# Shaping a nanobody against a Thermus YncE family protein

How does a binder grip a surface made largely of loops and rich in acidic side chains? Carboxylates and exposed backbone are comfortable in water, so whatever covers them must replace the hydrogen bonds they give up. This site on a YncE family protein from Thermus poses that problem, with some hydrophobic and basic residues mixed in.

The target, possibly one domain of the protein: MQHGEAHHPGTGRSLFACAKEVLVLEGGKERARLPYPVRERIGAFLEGQGVYFGYSDGVQHLQRLDPEALALTPIPLGGVFLRGKSDGQRLYVLLGDGRLQVREAREGRLLKEVRVSRPFPEMDEDTGGAIYPDIAPWPERGLAYVSLPHLGLVAEVDVERGRVVRYLRVGGSPTRLVLVRP

The starting nanobody: QVQLQESGGGLVMTGGSLRLSCAVSGRTLTLASLAWFRQAPGKEREFVSGMRWSSGKTYSADSVKDRFTISRDKTKNTVYLQMNSLKPEDTAVYYCAAGFGFRKLSIRDEENYFYWGQGTQVTVSS

Modelled complex:
């Protein structure tokens, strides 16, 4: 089963996250194999600025892959990964304990950290989709929205100041978010 | 670091019983799925039984569901496999495995487990 893939146009290199390593192809041929520096597997990538940040549900590190340098390095989160989004300039990483991290998208350096919720409840096969949160960045306004299905709320976060501006009561178990722009 | 330590394997007569233990350290288990897999010589590794740690929900392969029971001790962070009515075809190395995450993927697929014990041999003699 293929879990994580990415393509870097600048180098023409394609990345395939395998069980113990990332396989790098160039021109259809193996260019490198990059062993995971931690015992955490990559299941997907967030796209950064010329780099990629590997993650899976429940990991404690992002794994930064530089396709030019062929380097794979861990970035400790200080918590457990729950949800991530990239807007091309910033990464938004929601931790299971209710903290939202805002990181710059080249080195993955932490810029702000905001508590948006108490710890998220455990999810299982029967309930995971109903209580799985989402993040909708709005970089033009310096905001991000975080759904809190376990609370029936959406947090409106000022990512520049690192604080929740307000909680929007929406009822039910709000999961997916779509930003509709004028 | 997450570590899994298996114990309880050994030699047993057909019809006998064994209880395997797997102690997990290095991380809280609230997000864990735990499973036993086994590998007989010359065969692919196969799922035996698994558990979602927090809910206690269990799963077993059809070949063992009436004979093997998975259970846990939350105070010791330990999962057990009680194996009854053992048959020679149960002879294998038994592995404990752990996966973590908020979204639960198939408990039966070994690719969903990042952490593995070293294995404990179970031999069932005629």
């Amino acid at each position: 089963m293929q879990h994580g893939e990415a393509h870097h146009p600048g180098t023409g290199r394609s990345l395939f996250a395998c069980a113990k390593e990332v396989l790098v192809l160039e021109g259809g041929k193996e260019r490198a194999r990059l062993p995971y520096p931690v015992r955490e597997r990559i299941g997907a990538f967030l796209e950064g600025q010329g780099v990629y940040f590997g993650y899976s549900d429940g990991v404690q590190h992002l794994q930064r892959l530089d396709p030019e340098a062929l380097a794979l390095t861990p970035i400790p989160l200080g918590g457990v990964f729950l949800r991530g989004k990239s807007d091309g300039q910033r990464l938004y990483v929601l931790l299971g304990d209710g903290r939202l991290q805002v990181r710059e998208a080249r080195e993955g350096r932490l810029l702000k950290e905001v508590r948006v919720s108490r710890p998220f409840p455990e999810m299982d096969e029967d309930t995971g989709g109903a209580i799985y949160p989402d993040i909708a960045p709005w970089p033009e306004r310096g905001l991000a929205y975080v759904s809190l299905p376990h609370l029936g709320l959406v947090a409106e976060v000022d990512v520049e100041r690192g604080r929740v501006v307000r909680y929007l009561r929406v009822g039910g178990s709000p999961t997916r978010l779509v930003l509709v722009r004028p | 670091q997450v570590q899994l330590q298996e114990s309880g394997g050994g030699l047993v007569m057909t019809g006998g019983s064994l209880r395997l233990s797997c102690a997990v350290s290095g991380r809280t288990l609230t997000l864990a799925s735990l499973a036993w897999f086994r590998q007989a010589p010359g065969k692919e590794r196969e799922f035996v039984s698994g558990m979602r740690w927090s809910s206690g929900k269990t799963y077993s392969a059809d070949s063992v569901k009436d004979r093997f029971t998975i259970s846990r001790d939350k105070t010791k962070n330990t999962v057990y496999l009680q194996m009854n009515s053992l048959k020679p075809e149960d002879t294998a190395v038994y592995y404990c495995a752990a996966g973590f995450g908020f979204r639960k993927l198939s408990i039966r697929d070994e690719e969903n487990y990042f952490y593995w014990g070293q294995g404990t041999q179970v031999t069932v003699s005629s």

All structures and outcomes here are predictions from a model, untested in the laboratory. Residues are numbered sequentially along each chain, not by an antibody scheme. Every swap is in the nanobody, and each mutant is compared with the baseline, the best design so far.

## R27Y/K57R/Y115T

R27 in CDR1 hydrogen-bonds to the backbone of target G58, K57 in CDR2 pairs with target D126, and Y115 in CDR3 rests on target R39. What happens with R27Y/K57R/Y115T?

The mutant is predicted to bind far worse, so the starting design remains the baseline. The model finds no reliable placement for it, and the loss cannot be assigned to any single swap.

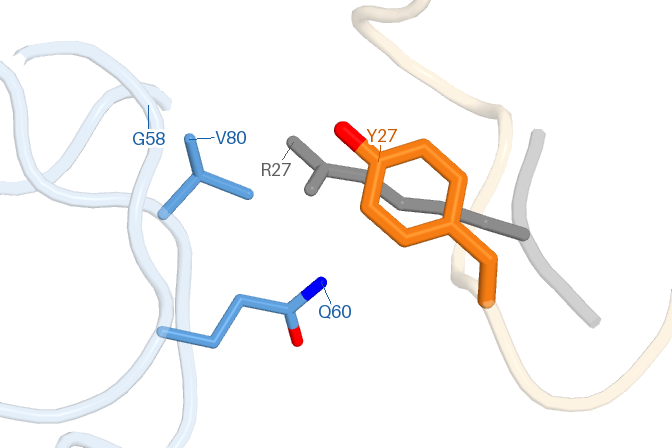
R27Y near target G58, Q60 and V80, with the old side chain in gray, the new one in orange and target residues in blue. Throughout, dashed lines are the polar contacts of just the one model drawn; the text goes by what most predictions agree on, which may be fewer bonds.

## R27A/F102D/L105V

In CDR3, F102 lies against target V80, L82, G96 and M123 and bonds through its backbone to target D57, while L105 grazes target E125. How does F102D/L105V fare together with R27A, which removes the side chain reaching target G58?

The predicted effect is strongly negative, and the swaps are dropped. No trustworthy pose emerges. Burying a carboxylate at a hydrophobic patch could be costly, but losing R27 might matter as much.

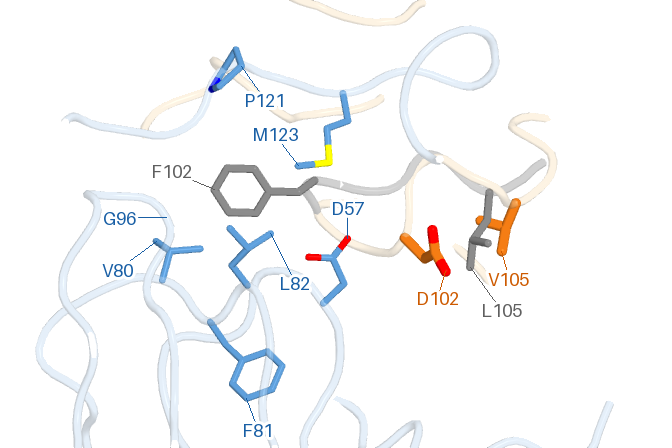
F102D and L105V, laid onto the baseline's pose, with target D57, V80, F81, L82, G96, P121 and M123.

## S54N/F102I/L105P

S54 in CDR2 hydrogen-bonds to target E122, F102 covers the patch around target L82, and L105 brushes target E125. What does S54N/F102I/L105P do?

This mutant is predicted to bind better and becomes the baseline. I102 nestles against target L82, G96, F120 and M123, bonding backbone to backbone with M123, while N54 and P105 only skim the target. Nanobody R52 trades its salt bridge with target E125 for bridges with D124 and D126. The gain may reflect a better-seated CDR3, though this mutant alone cannot apportion credit.

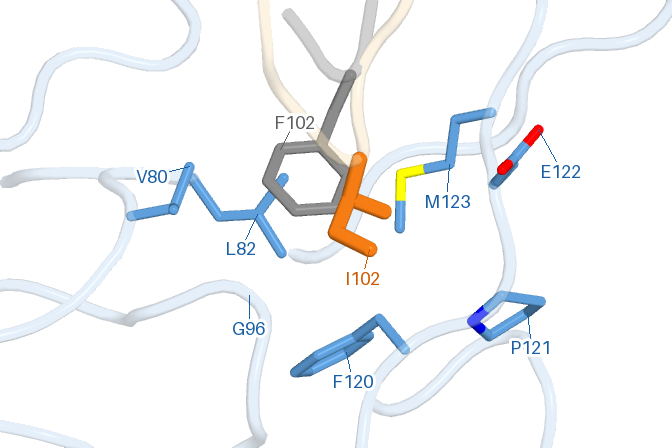
F102I with target V80, L82, G96, F120, P121, E122 and M123.

## I102F

I102 sits against target L82, G96, F120 and M123. What if I102F restores the ring while N54 and P105 stay?

The predicted effect is negative, so I102 is kept. F102 retains those contacts and adds a backbone hydrogen bond to target D57, but nanobody R103 loses its salt bridge to D57, and CDR2 loses packing against target D124 and T127. The larger ring may disturb how its neighbors sit.

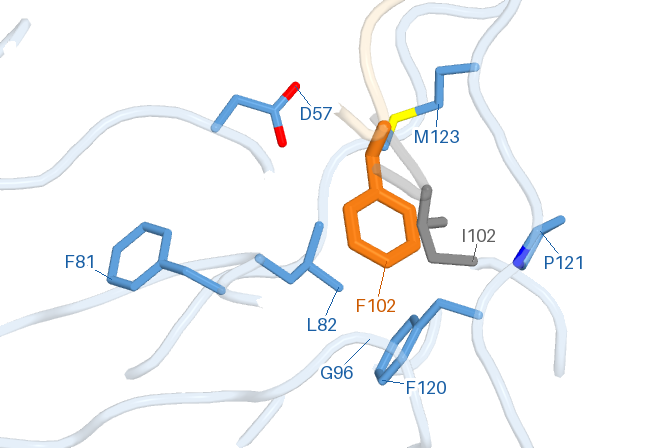
I102F with target D57, F81, L82, G96, F120, P121 and M123.

## K57R

In the current baseline, K57 leans on target T127, in a short helix. Does K57R by itself make a difference?

It does: the mutant is predicted to bind better, and R57 is carried forward. Arginine touches the same T127, so the contacts do not explain the gain.

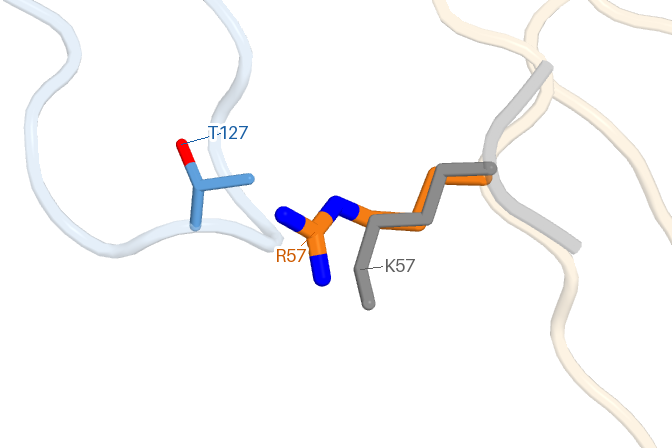
K57R beside target T127.

## R27N

R27 now lies along target Q60 and hydrogen-bonds to it. What follows from R27N, which makes the side chain short and neutral?

Predicted binding is far worse, and R27 stays. The model cannot place the mutant with confidence. Asparagine can form hydrogen bonds, but it may lack the reach to meet this target loop.

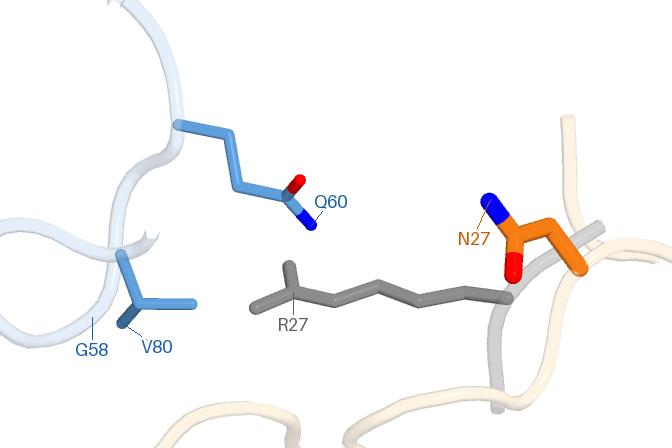
R27N with target G58, Q60 and V80.

## K104R

K104 in CDR3 runs alongside target E122 and D124, its backbone bonded to those of target M123 and E125. How does K104R fare?

Although the charge is conserved, the predicted effect is strongly negative, and K104 is retained. There is no dependable pose to inspect. Perhaps the broader guanidinium group cannot fit while the two backbones stay paired.

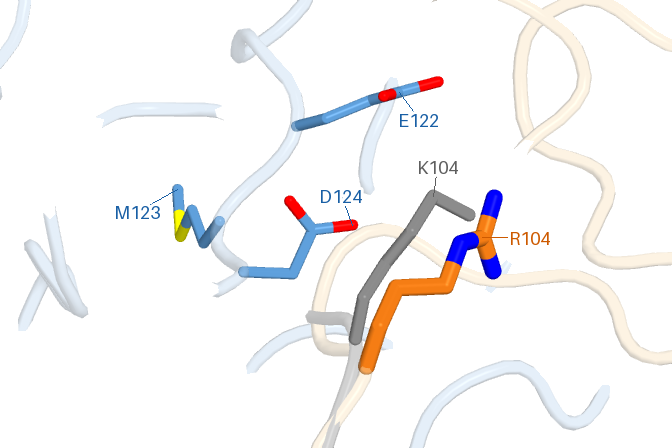
K104R with target E122, M123 and D124.

## R52I

R52 in CDR2 presses against target D124 and forms salt bridges with it and with D126. What does the hydrophobic swap R52I bring?

The mutant is predicted to bind far worse and is set aside. No convincing complex appears. Isoleucine cannot pair with carboxylates, so the likely cause is that these target aspartates lose their partner.

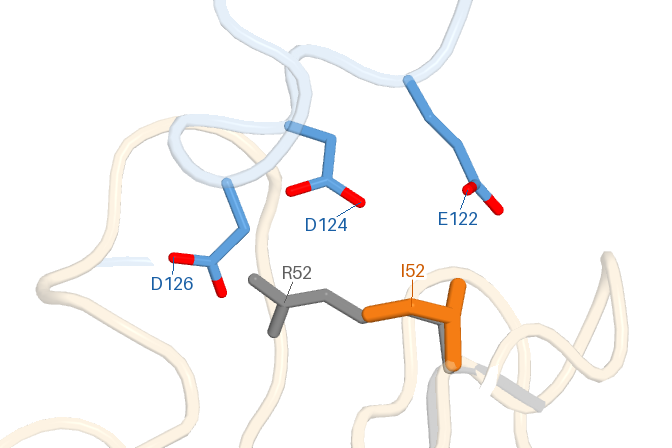
R52I, laid onto the baseline's pose, with target E122, D124 and D126.

## E111D

E111 in CDR3 touches target M1 and hydrogen-bonds to its backbone. What happens when E111D shortens it by one carbon?

Predicted binding is about the same, and the baseline keeps E111. D111 still touches M1 but lacks the hydrogen bond, which suggests that this bond to the end of the target chain is worth little.

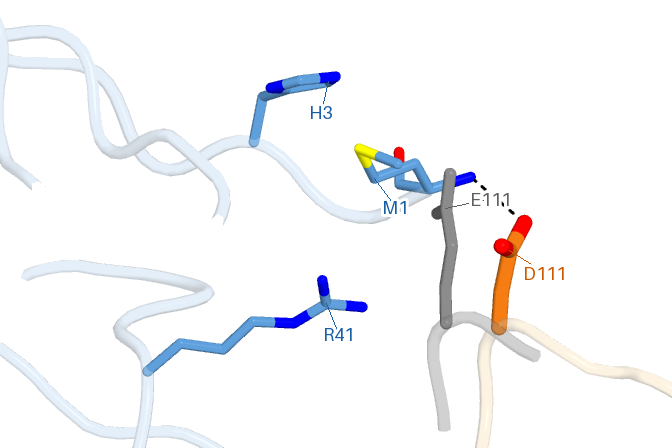
E111D with target M1, H3 and R41.

## I107L/D109N/Y115K

In CDR3, the backbone of I107 bonds to target D126, D109 has no lasting contact, and Y115 rests on target R39. What comes of I107L/D109N/Y115K?

A large negative effect is predicted, and none of the swaps is kept. The mutant's placement is uncertain. K115 might repel target R39, or the other swaps might alter the shape of CDR3; their effects cannot be separated here.

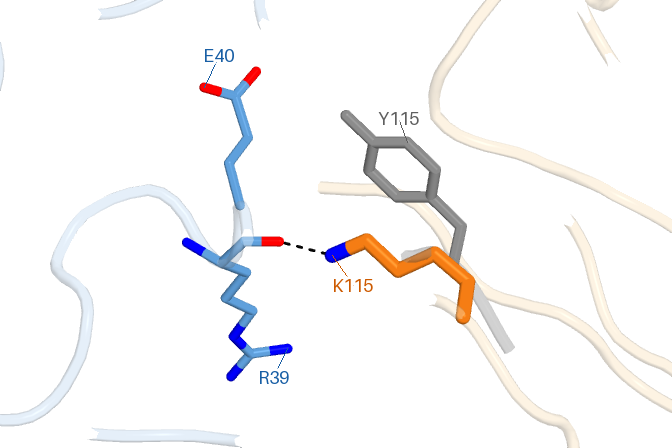
Y115K with target R39 and E40.

## I107Y

I107 meets target D126 through a backbone hydrogen bond. What does I107Y do on its own?

The predicted effect is roughly neutral, so I107 stays. Y107 makes no steady contact, and the pose shifts. In CDR1, T30 gains contacts with target E122 and M123, and L31 with target D57, while R27, R52 and R57 lose interactions with target Q60, D124 and T127, respectively. These gains and losses may cancel.

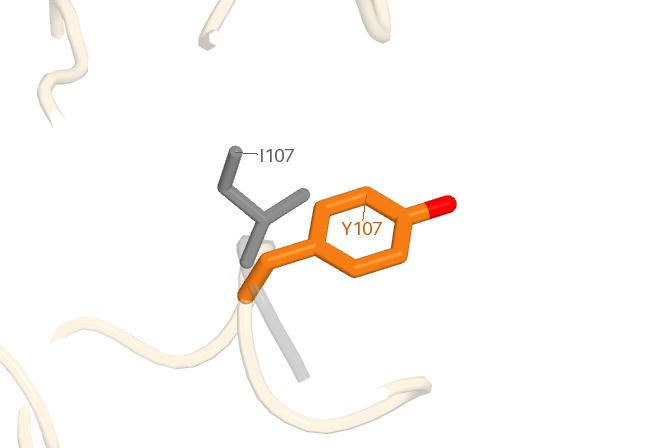
I107Y, with the old binder laid onto the new pose and no target residue close enough to draw.

## I102N

I102 offers a hydrocarbon side chain to target L82, G96, F120 and M123. How does the polar swap I102N fare there?

It is predicted to bind better, and N102 joins the baseline. Asparagine hydrogen-bonds to the backbones of target G96 and F120, stays against G96 and preserves the backbone pairing with M123. This patch looks hydrophobic but also exposes backbone groups, and satisfying them with a small neutral amide apparently outweighs the lost packing.

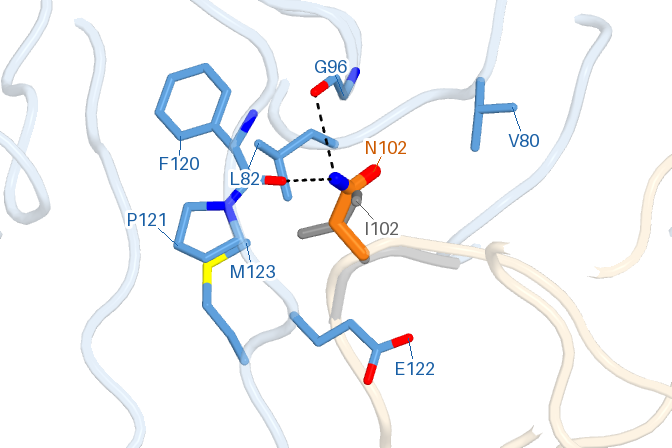
I102N with target V80, L82, G96, F120, P121, E122 and M123.

## G101D

G101 in CDR3 makes only glancing contact with target G58 and V80. What is the effect of G101D?

The prediction is for far worse binding, so glycine remains. The model settles on no clear pose. Aspartate may crowd the interface, be repelled by nearby target D57, or disfavor a backbone shape that glycine allows.

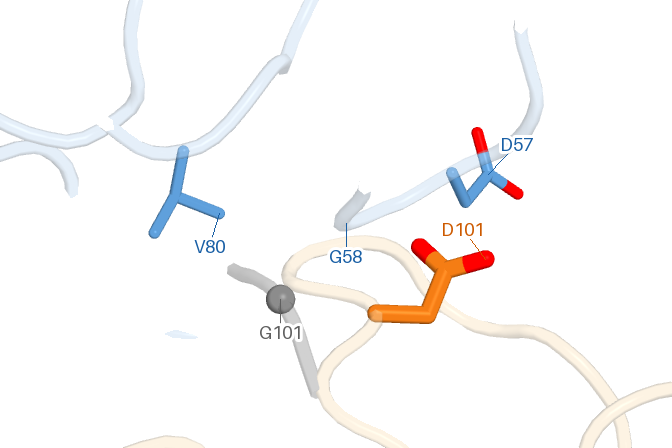
G101D, laid onto the baseline's pose, with target D57, G58 and V80.

## Y59H/N102F/I107T

Y59 in CDR2 lies against target D126, N102 bonds to the backbones of target G96 and F120, and the backbone of I107 bonds to D126. Where does Y59H/N102F/I107T lead?

This mutant is predicted to bind far worse, and the baseline stands. H59 and T107 have no steady contacts. F102 covers target V80, L82 and G96 without the amide's hydrogen bonds, and R103 again loses its salt bridge to target D57. That echo of I102F suggests the ring contributes, though the other swaps may too.

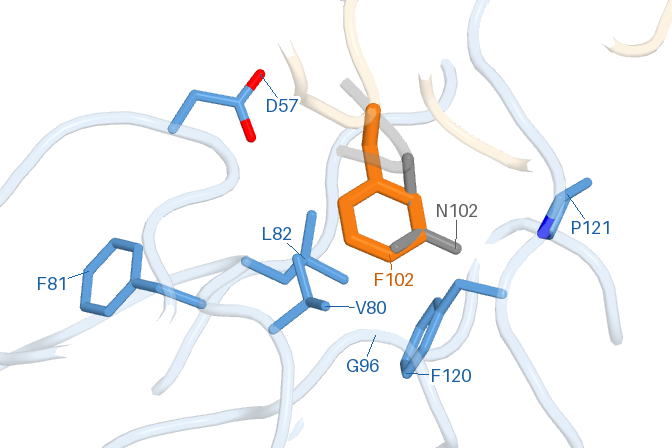
N102F with target D57, V80, F81, L82, G96, F120 and P121.

## R103A

R103 in CDR3 lies against target D57 and Y132 and forms salt bridges with target D57 and E125. What if R103A trims it to a methyl group?

The predicted effect is strongly negative, and R103 is kept. No reliable binding mode is found. Arginine probably ties together separate acidic parts of the target, which alanine has neither the length nor the charge to do.

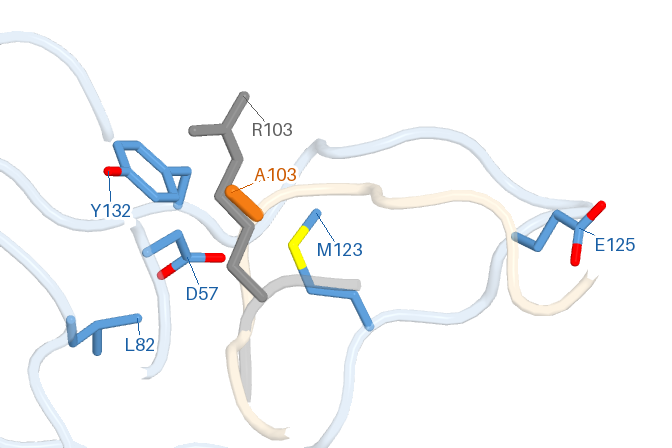
R103A with target D57, L82, M123, E125 and Y132.

## R57T

R57 rests on target T127. How does the smaller, uncharged side chain of R57T compare?

Predicted binding is essentially unchanged, and R57 stays. T57 has no steady target contact, so neither positive charge here nor touching T127 seems necessary. Why arginine outdoes lysine remains unexplained.

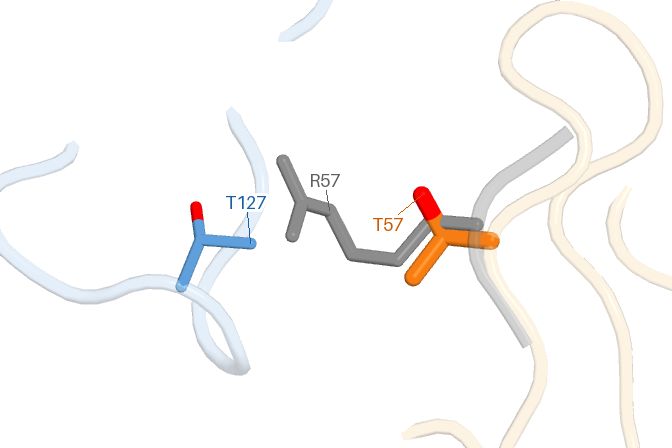
R57T beside target T127.

## The design with S54N/K57R/F102N/L105P

The best design overall carries S54N/K57R/F102N/L105P. It is predicted to bind far better than the start, with moderate confidence in the modelled interface.

Its sequence: QVQLQESGGGLVMTGGSLRLSCAVSGRTLTLASLAWFRQAPGKEREFVSGMRWNSGRTYSADSVKDRFTISRDKTKNTVYLQMNSLKPEDTAVYYCAAGFGNRKPSIRDEENYFYWGQGTQVTVSS

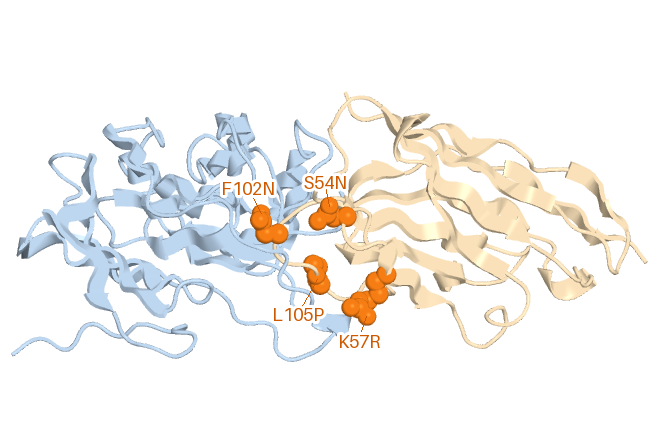
The whole final complex, with the target in pale blue, the nanobody in pale orange and side chains that differ from the start as orange spheres.

## What does this target want from a binder?

The predictions favor a CDR3 that pairs its backbone with target M123 and E125, supported by basic side chains that meet the surrounding acids. Nanobody R103 bridges target D57 and E125, K104 pairs with target E122, and R52 reaches target D124 and D126 from CDR2. In CDR1, the long R27 is favored for reaching target G58 and Q60. At nanobody position 102, asparagine is preferred to isoleucine and isoleucine to phenylalanine, pointing to a compact, neutral side chain that bonds to target backbone.

Nanobody L31, Y59, F114 and Y115 supply packing, but their individual worth is not isolated, nor is that of N54 or P105. Positions 57, 107 and 111 tolerate threonine, tyrosine and aspartate, respectively. The predictions argue against replacing R27, R52 or R103 with short neutral residues, putting aspartate at 101 or returning the ring to 102. They also disfavor arginine at 104, where the shape of the side chain appears to matter even when its charge is preserved.